# Side-chain swaps in a minibinder against Immunity protein 50

We began with a helical minibinder of 78 residues, resting three of its helices and a loop against a bacterial target, Immunity protein 50. Every structure and outcome here reflects a computed view of the interface, and none was measured in a lab.

The target: MEGRNMKWFEKAIGKEKIIYMFNGNIDVNEIYLHKILFYDYTLTIFFHILNIPQEFPKKWNDNDFNAISMQLSFSDVNYFNVHGKNLFNKIGKLNISVDNNIVKMNFAGDDVNIICESDFYFIDNITPNFINIEESIN

The starting binder: DLLDYILEFAPEVNEEDAEELLEEFFGLENFDEEIYEEGRKAFDSEDFSEENFRRRQQFKRIIRELARRVRKKFFGEN

Folding the sequences together gives this model.
């Protein structure tokens, strides 16, 4: 989907990782949510991207990988809501925008919806990974 | 880079006021510039060792403290 005015990573602390690794060309329109942790007013999400972009660090080719694993942290959370009917399918779209200095995050999956508002966010970690895709989806 | 973070946390604040806050932040007794720089480098790196994890956590702690002080100075939070 093209037409957003702001890229999902544009206001993150650590956005340089996305620029340098992927030339800004990695999206979060389909992520596989692995874990969430809420602690000390910070929401941390761990997810996989299976749609590998054309551009990525050349050294990643030294080993096989089938996913890009990311960790994001949303700091000084002032609103957090999780709603889920069926927690077996954690595939969905991650939306991040900044409006009036408030970071607004929404994970929209078929079975799980997460809403978070915070003061700022980090791109903590990006690694190539080899995961068991059949078990992760099921 | 810290100045850039202040301006992102408070985009309506002029650079001169942001520099004043930064000078105050550098002068804090509990601020250690070496810890900050090592943490920033660890945060930017692909080294995921346990030692670098601790350094990244120190960087994140410092940024959270900076954000708290931006809110206090420019938005009047107590």
């Amino acid at each position: 989907m093209e037409g957003r005015n702001m890229k999902w990573f544009e206001k993150a602390i650590g956005k340089e990782k996305i620029i340098y690794m992927f030339n800004g060309n990695i999206d979060v329109n389909e992520i596989y949510l692995h874990k969430i942790l809420f602690y000390d007013y910070t929401l941390t999400i761990f997810f996989h991207i299976l749609n590998i972009p054309q551009e990525f660090p050349k050294k990643w080719n030294d080993n096989d990988f089938n996913a890009i694993s990311m960790q994001l942290s949303f700091s000084d959370v002032n609103y957090f809501n999780v709603h889920g009917k069926n927690l077996f399918n954690k595939i969905g779209k991650l939306n991040i925008s900044v409006d009036n200095n408030i970071v607004k995050m929404n994970f929209a999956g078929d079975d799980v919806n997460i809403i978070c508002e915070s003061d700022f966010y980090f791109i903590d970690n990006i690694t190539p990974n080899f995961i068991n895709i059949e078990e992760s989806i099921n | 880079d810290l100045l850039d973070y202040i301006l992102e946390f408070a985009p309506e604040v002029n650079e001169e006021d942001a520099e004043e806050l930064l000078e105050e932040f550098f002068g804090l007794e509990n601020f250690d510039e070496e810890i900050y720089e090592e943490g920033r480098k660890a945060f930017d790196s692909e080294d995921f060792s346990e030692e670098n994890f601790r350094r990244r956590q120190q960087f994140k702690r410092i940024i959270r403290e900076l954000a708290r002080r931006v809110r206090k100075k420019f938005f009047g939070e107590n």

The binder's Y5, F9, F43 and F59 gathered around target I13, while helix 4 lay across target F120 and F122. Around these oily patches, the binder's E46, K60, R64 and R71 formed salt bridges. This design was our first lead, and each variant was built on the current lead and compared with it.

## K60H

So here's the deal with the K60H variant: it was predicted to bind far worse. The lysine in helix 4 had hydrogen-bonded to target S73, rested on F122 and paired with D124. Histidine is shorter and mostly uncharged, so it probably could not do all those jobs. The variant had no reliable placement on the target.

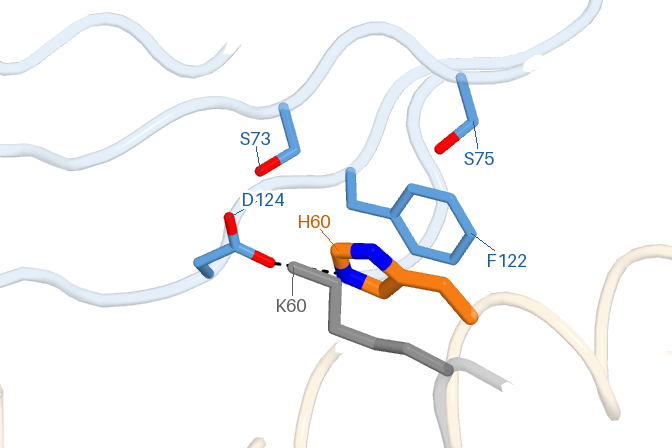
K60H near target S73, F122 and D124, with the old side chain gray, the new one orange and target residues blue. Throughout, dashed lines are the polar contacts of just the one model drawn; the text follows the consensus of the predictions, so the two can differ.

## Y5F and R71H

What Y5F with R71H did to predicted binding was reduce it. Position 5 still touched target I13, but the histidine lost arginine's salt bridges to target D76 and D119, and binder F9 slipped off I13. The missing charge is a plausible cause, though both swaps came together.

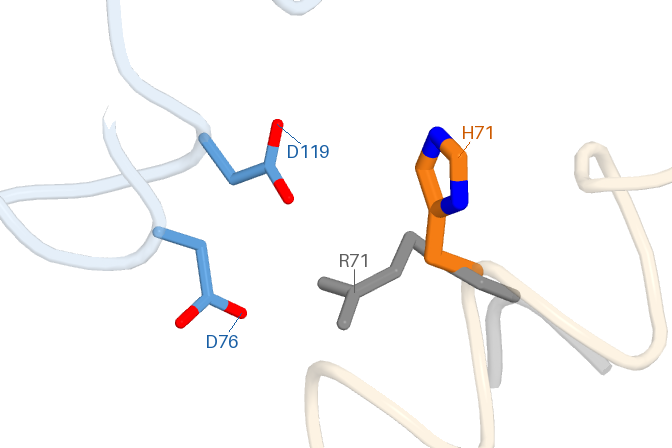
R71H beside target D76 and D119.

## F9D and P11A

Next came F9D with P11A. Predicted verdict: a loss. Binder F9 had leaned on target I13 and F120, while P11 only grazed target N101. The variant could not be placed with confidence, so we can only suspect that aspartate suited that oily patch poorly.

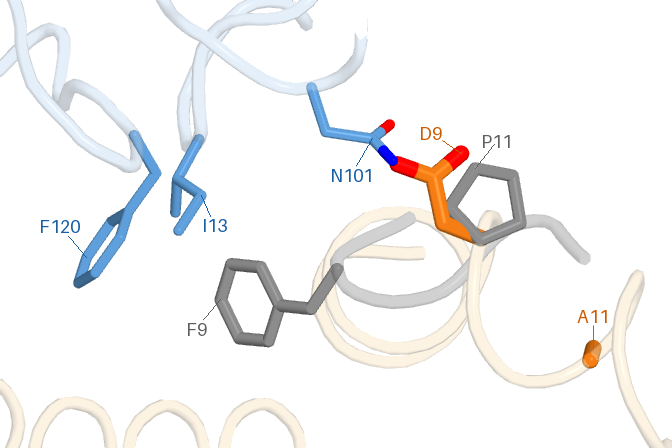
F9D and P11A, laid onto the earlier design's pose, with target I13, N101 and F120.

## F48Y

Here's the deal with F48Y: it was predicted to bind better. Either ring, held in a binder loop, lay against target N125 and T127, and elsewhere binder R71 lost its bridge to target D76. A hydroxyl may suit those polar neighbours, but the contacts did not explain the gain. This variant became the current lead.

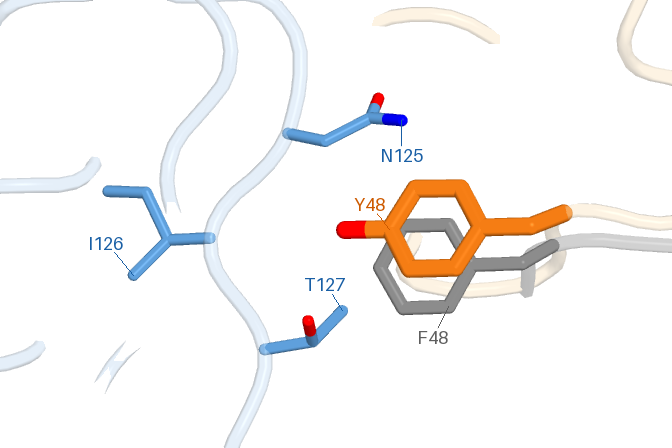
F48Y beside target N125, I126 and T127.

## Y48L and A67S

What Y48L with A67S did to modelled binding was cut it sharply. Leucine reached target N125 but no longer T127, while serine stayed on target F120 as alanine had. Binder E46 also let go of target M21 and K59. Perhaps the loop needed a ring to stay seated, although the serine may share the blame.

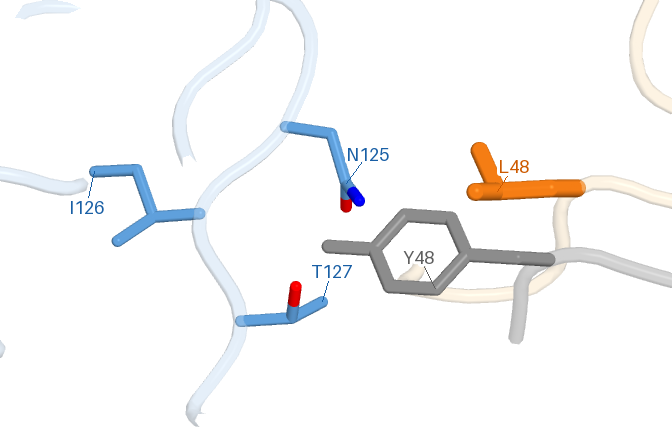
Y48L with target N125, I126 and T127.

## F43L and R64E

Then came F43L with R64E. Computed verdict: a large loss. Binder F43 had nestled among target I13, G14, K17 and F122, and R64 had bridged to target D40 and D76. No dependable arrangement emerged for the variant. A smaller side chain at 43 and an acid facing two acids could each have hurt.

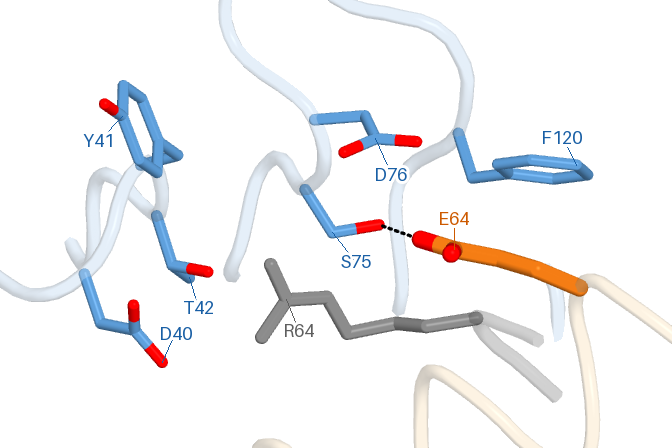
R64E among target D40, S75, D76 and F120.

## F9Y and R64A

The story with F9Y plus R64A was much weaker predicted binding. Tyrosine added a hydroxyl to a ring that had touched target I13 and F120, and alanine removed the charge that had paired with target D40 and D76. Again the binder's placement was uncertain, and neither swap can be singled out.

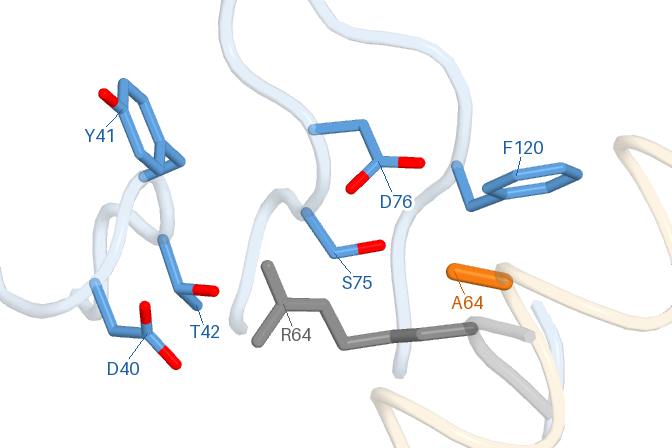
R64A among target D40, S75, D76 and F120.

## R64L and F75Y

What R64L with F75Y did to predicted binding was improve it. Leucine gave up arginine's bonds to target D40 and D76, kept S75 and F120, and added F122. Position 75 merely brushed target N101 before and after.

The neighbours shifted too. Binder R71 gained contact with target N101 and a hydrogen bond to the D119 backbone, while binder F9, F59 and I63 each lost some packing. Leucine plausibly suited the target's aromatic rings, but this variant alone could not divide the credit. Both swaps joined F48Y in the current lead.

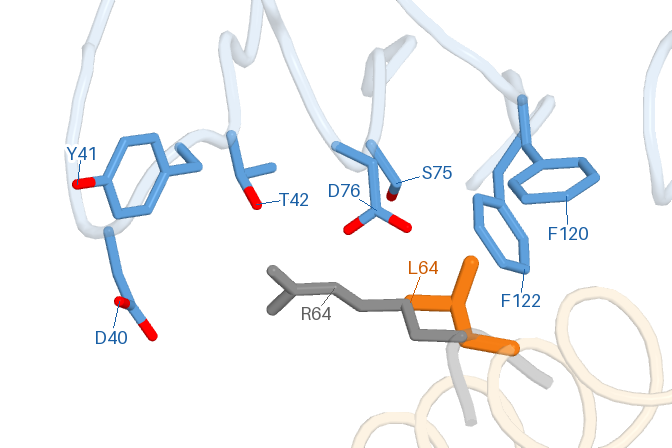
R64L with target D40, S75, D76, F120 and F122.

## E8I

On to E8I. Predicted verdict: a loss. The glutamate in helix 1 had paired with target K15, despite sitting near the like-charged E16. Isoleucine only skimmed target K11, and binder R71 lost its bond to the target's D119 backbone. The salt bridge was apparently worth more than relief from the repulsion.

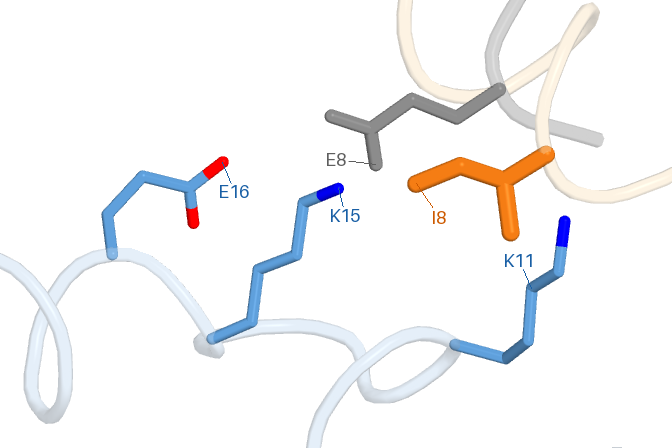
E8I near target K11, K15 and E16.

## R56Q

So here's the deal with R56Q: it was expected to bind worse. The arginine in helix 4 had hardly reached target N125, and glutamine made only glancing contact with target D124 and N125. Such faint contacts leave the result unexplained.

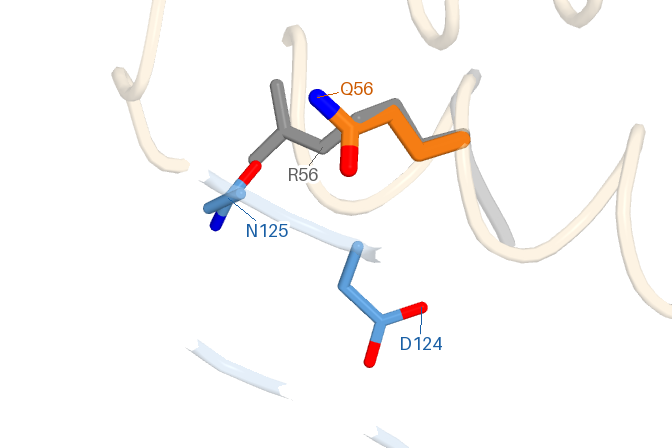
R56Q beside target D124 and N125.

## L64R and A67L

The effect of L64R with A67L was to lower computed binding. The returning arginine touched target S75 and F122 but lost F120, and its old salt bridges did not come back. Position 67 stayed on target F120, while binder R71 lost both that ring and the target's D119 backbone. The larger side chains may have crowded this stretch.

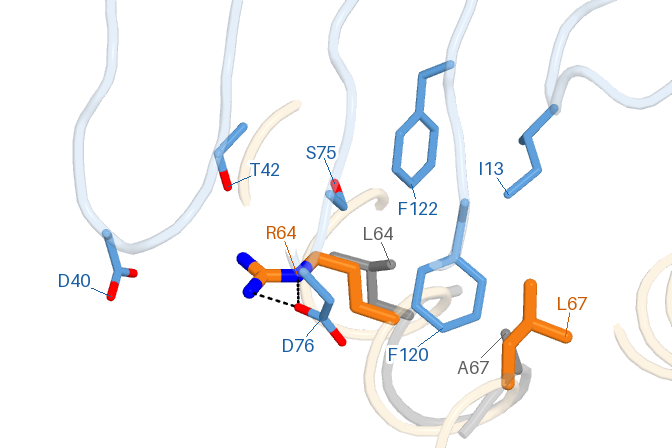
L64R and A67L with target I13, S75, F120 and F122.

## F43I and Y75G

Next was F43I with Y75G. Modelled verdict: a heavy loss. Isoleucine held none of the ring's contacts with target I13, G14, K17 and F122, and glycine lost the light touch on target N101. Binder E8 and Y48 shed contacts as well. I suspect the missing ring at 43, though glycine may also have loosened helix 4.

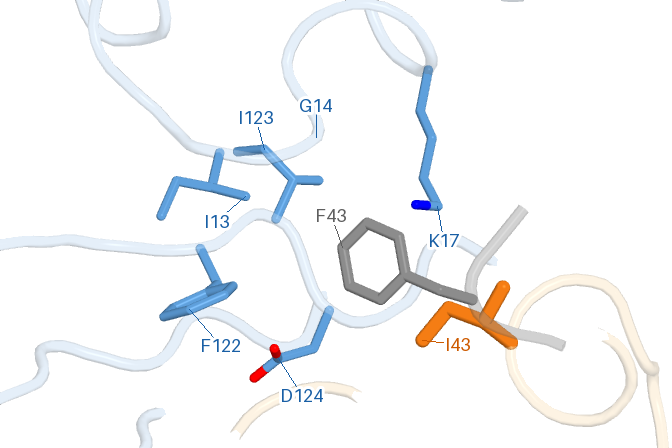
F43I among target I13, G14, K17 and F122.

## Y5F and Y48F

Here's how Y5F with Y48F fared: it was predicted to bind far worse. Both rings kept their partners, target I13 for position 5 and target N125 and T127 for position 48. But in the current lead, Y48 also hydrogen-bonded to the backbone of target I126, and that bond vanished. This fits the earlier gain from F48Y, although Y5F was never tried alone and may have contributed.

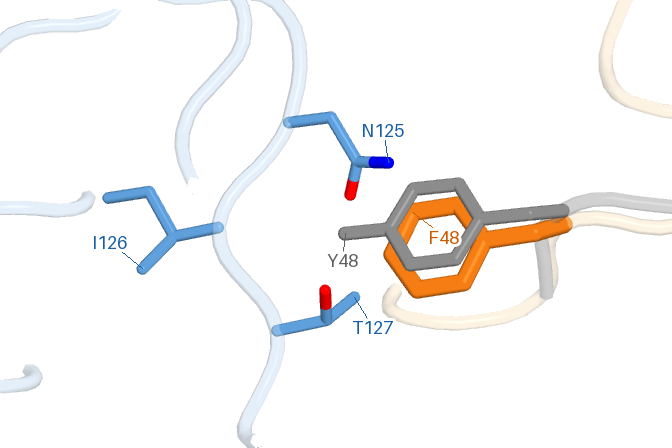
Y48F beside target N125, I126 and T127.

## R71M

What R71M did to predicted binding was weaken it. Arginine had hydrogen-bonded to the backbones of target N101 and D119 and rested against N101 and F120. Methionine scarcely touched the latter pair. Its side chain cannot donate hydrogen bonds, which probably explains the drop.

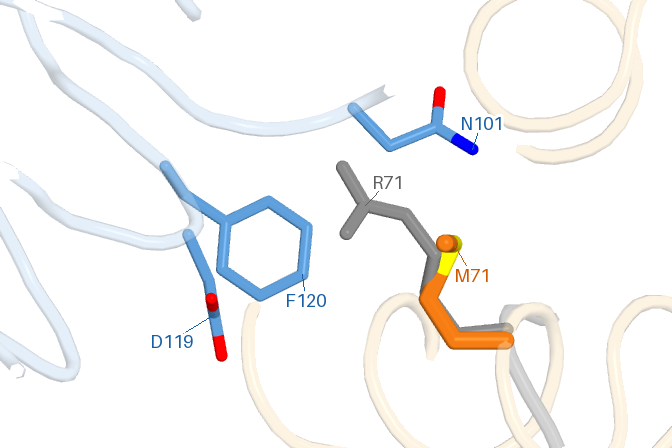
R71M with target N101, D119 and F120.

## F59L

Then came F59L. Computed verdict: a large loss. By now this ring only grazed target I13, and leucine made no lasting contact. Yet binder F43 and L64 both came off target F122, suggesting that F59 helped hold its neighbours in place.

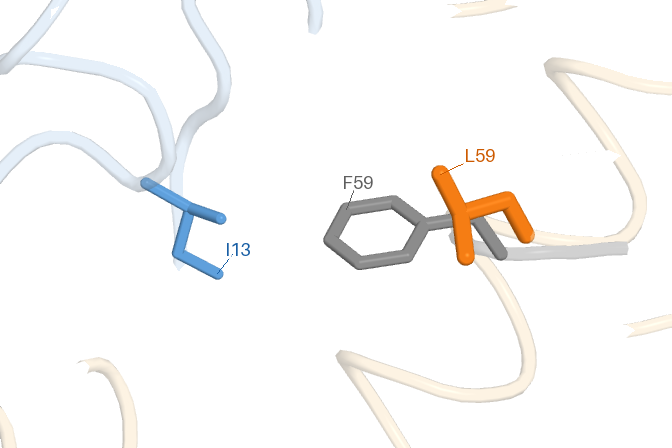
F59L near target I13.

## D44F

So here's the deal with D44F: it was predicted to bind better. The aspartate in helix 3 had just brushed target K17, whereas phenylalanine lay against target G14, E16 and K17. Glycine leaves the backbone exposed, and long charged side chains have hydrocarbon stems, so together they probably offered the ring a shelf. The swap was kept.

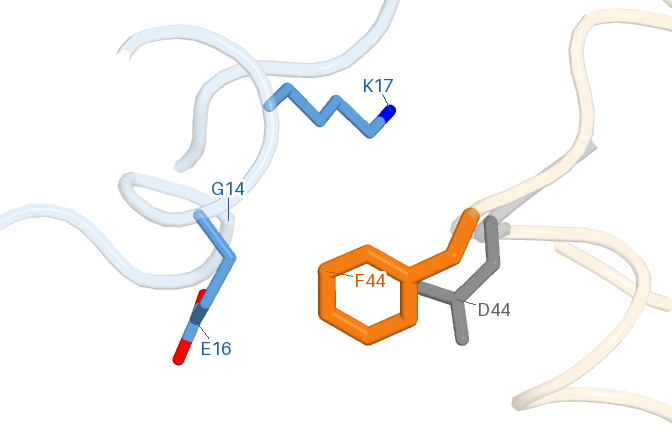
D44F beside target G14, E16 and K17.

## The design with D44F, F48Y, R64L and F75Y

That variant was the best overall, with a confidently modelled interface and far better predicted binding than the start.

Its sequence: DLLDYILEFAPEVNEEDAEELLEEFFGLENFDEEIYEEGRKAFFSEDYSEENFRRRQQFKRIILELARRVRKKFYGEN

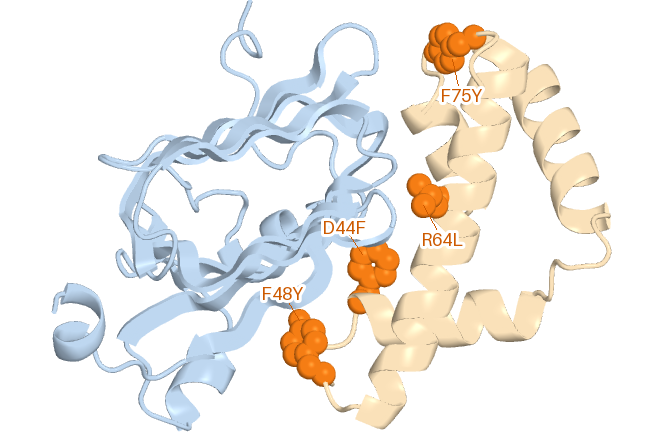
The whole final complex, with the target pale blue, the binder pale orange and side chains that differ from the start as orange spheres.

So what does this target want? The predictions favor aromatic rings around its I13 to K17 stretch: binder Y5, F9, F43 and F44, with F59 apparently supporting the arrangement. They favor tyrosine at binder position 48, along target N125 to T127. Over target F120, they favor leucine at 64 and a small alanine at 67, though those positions were only changed in paired swaps, and L64 arrived with Y75.

Around that packing, they favor the binder's charged side chains where these have partners: K60 for target S73 and D124, R71 for the target backbone at N101 and D119, and E8 for target K15. They argue against trading those away, or replacing the binder's rings with smaller side chains, even where a ring seems hardly to touch the target.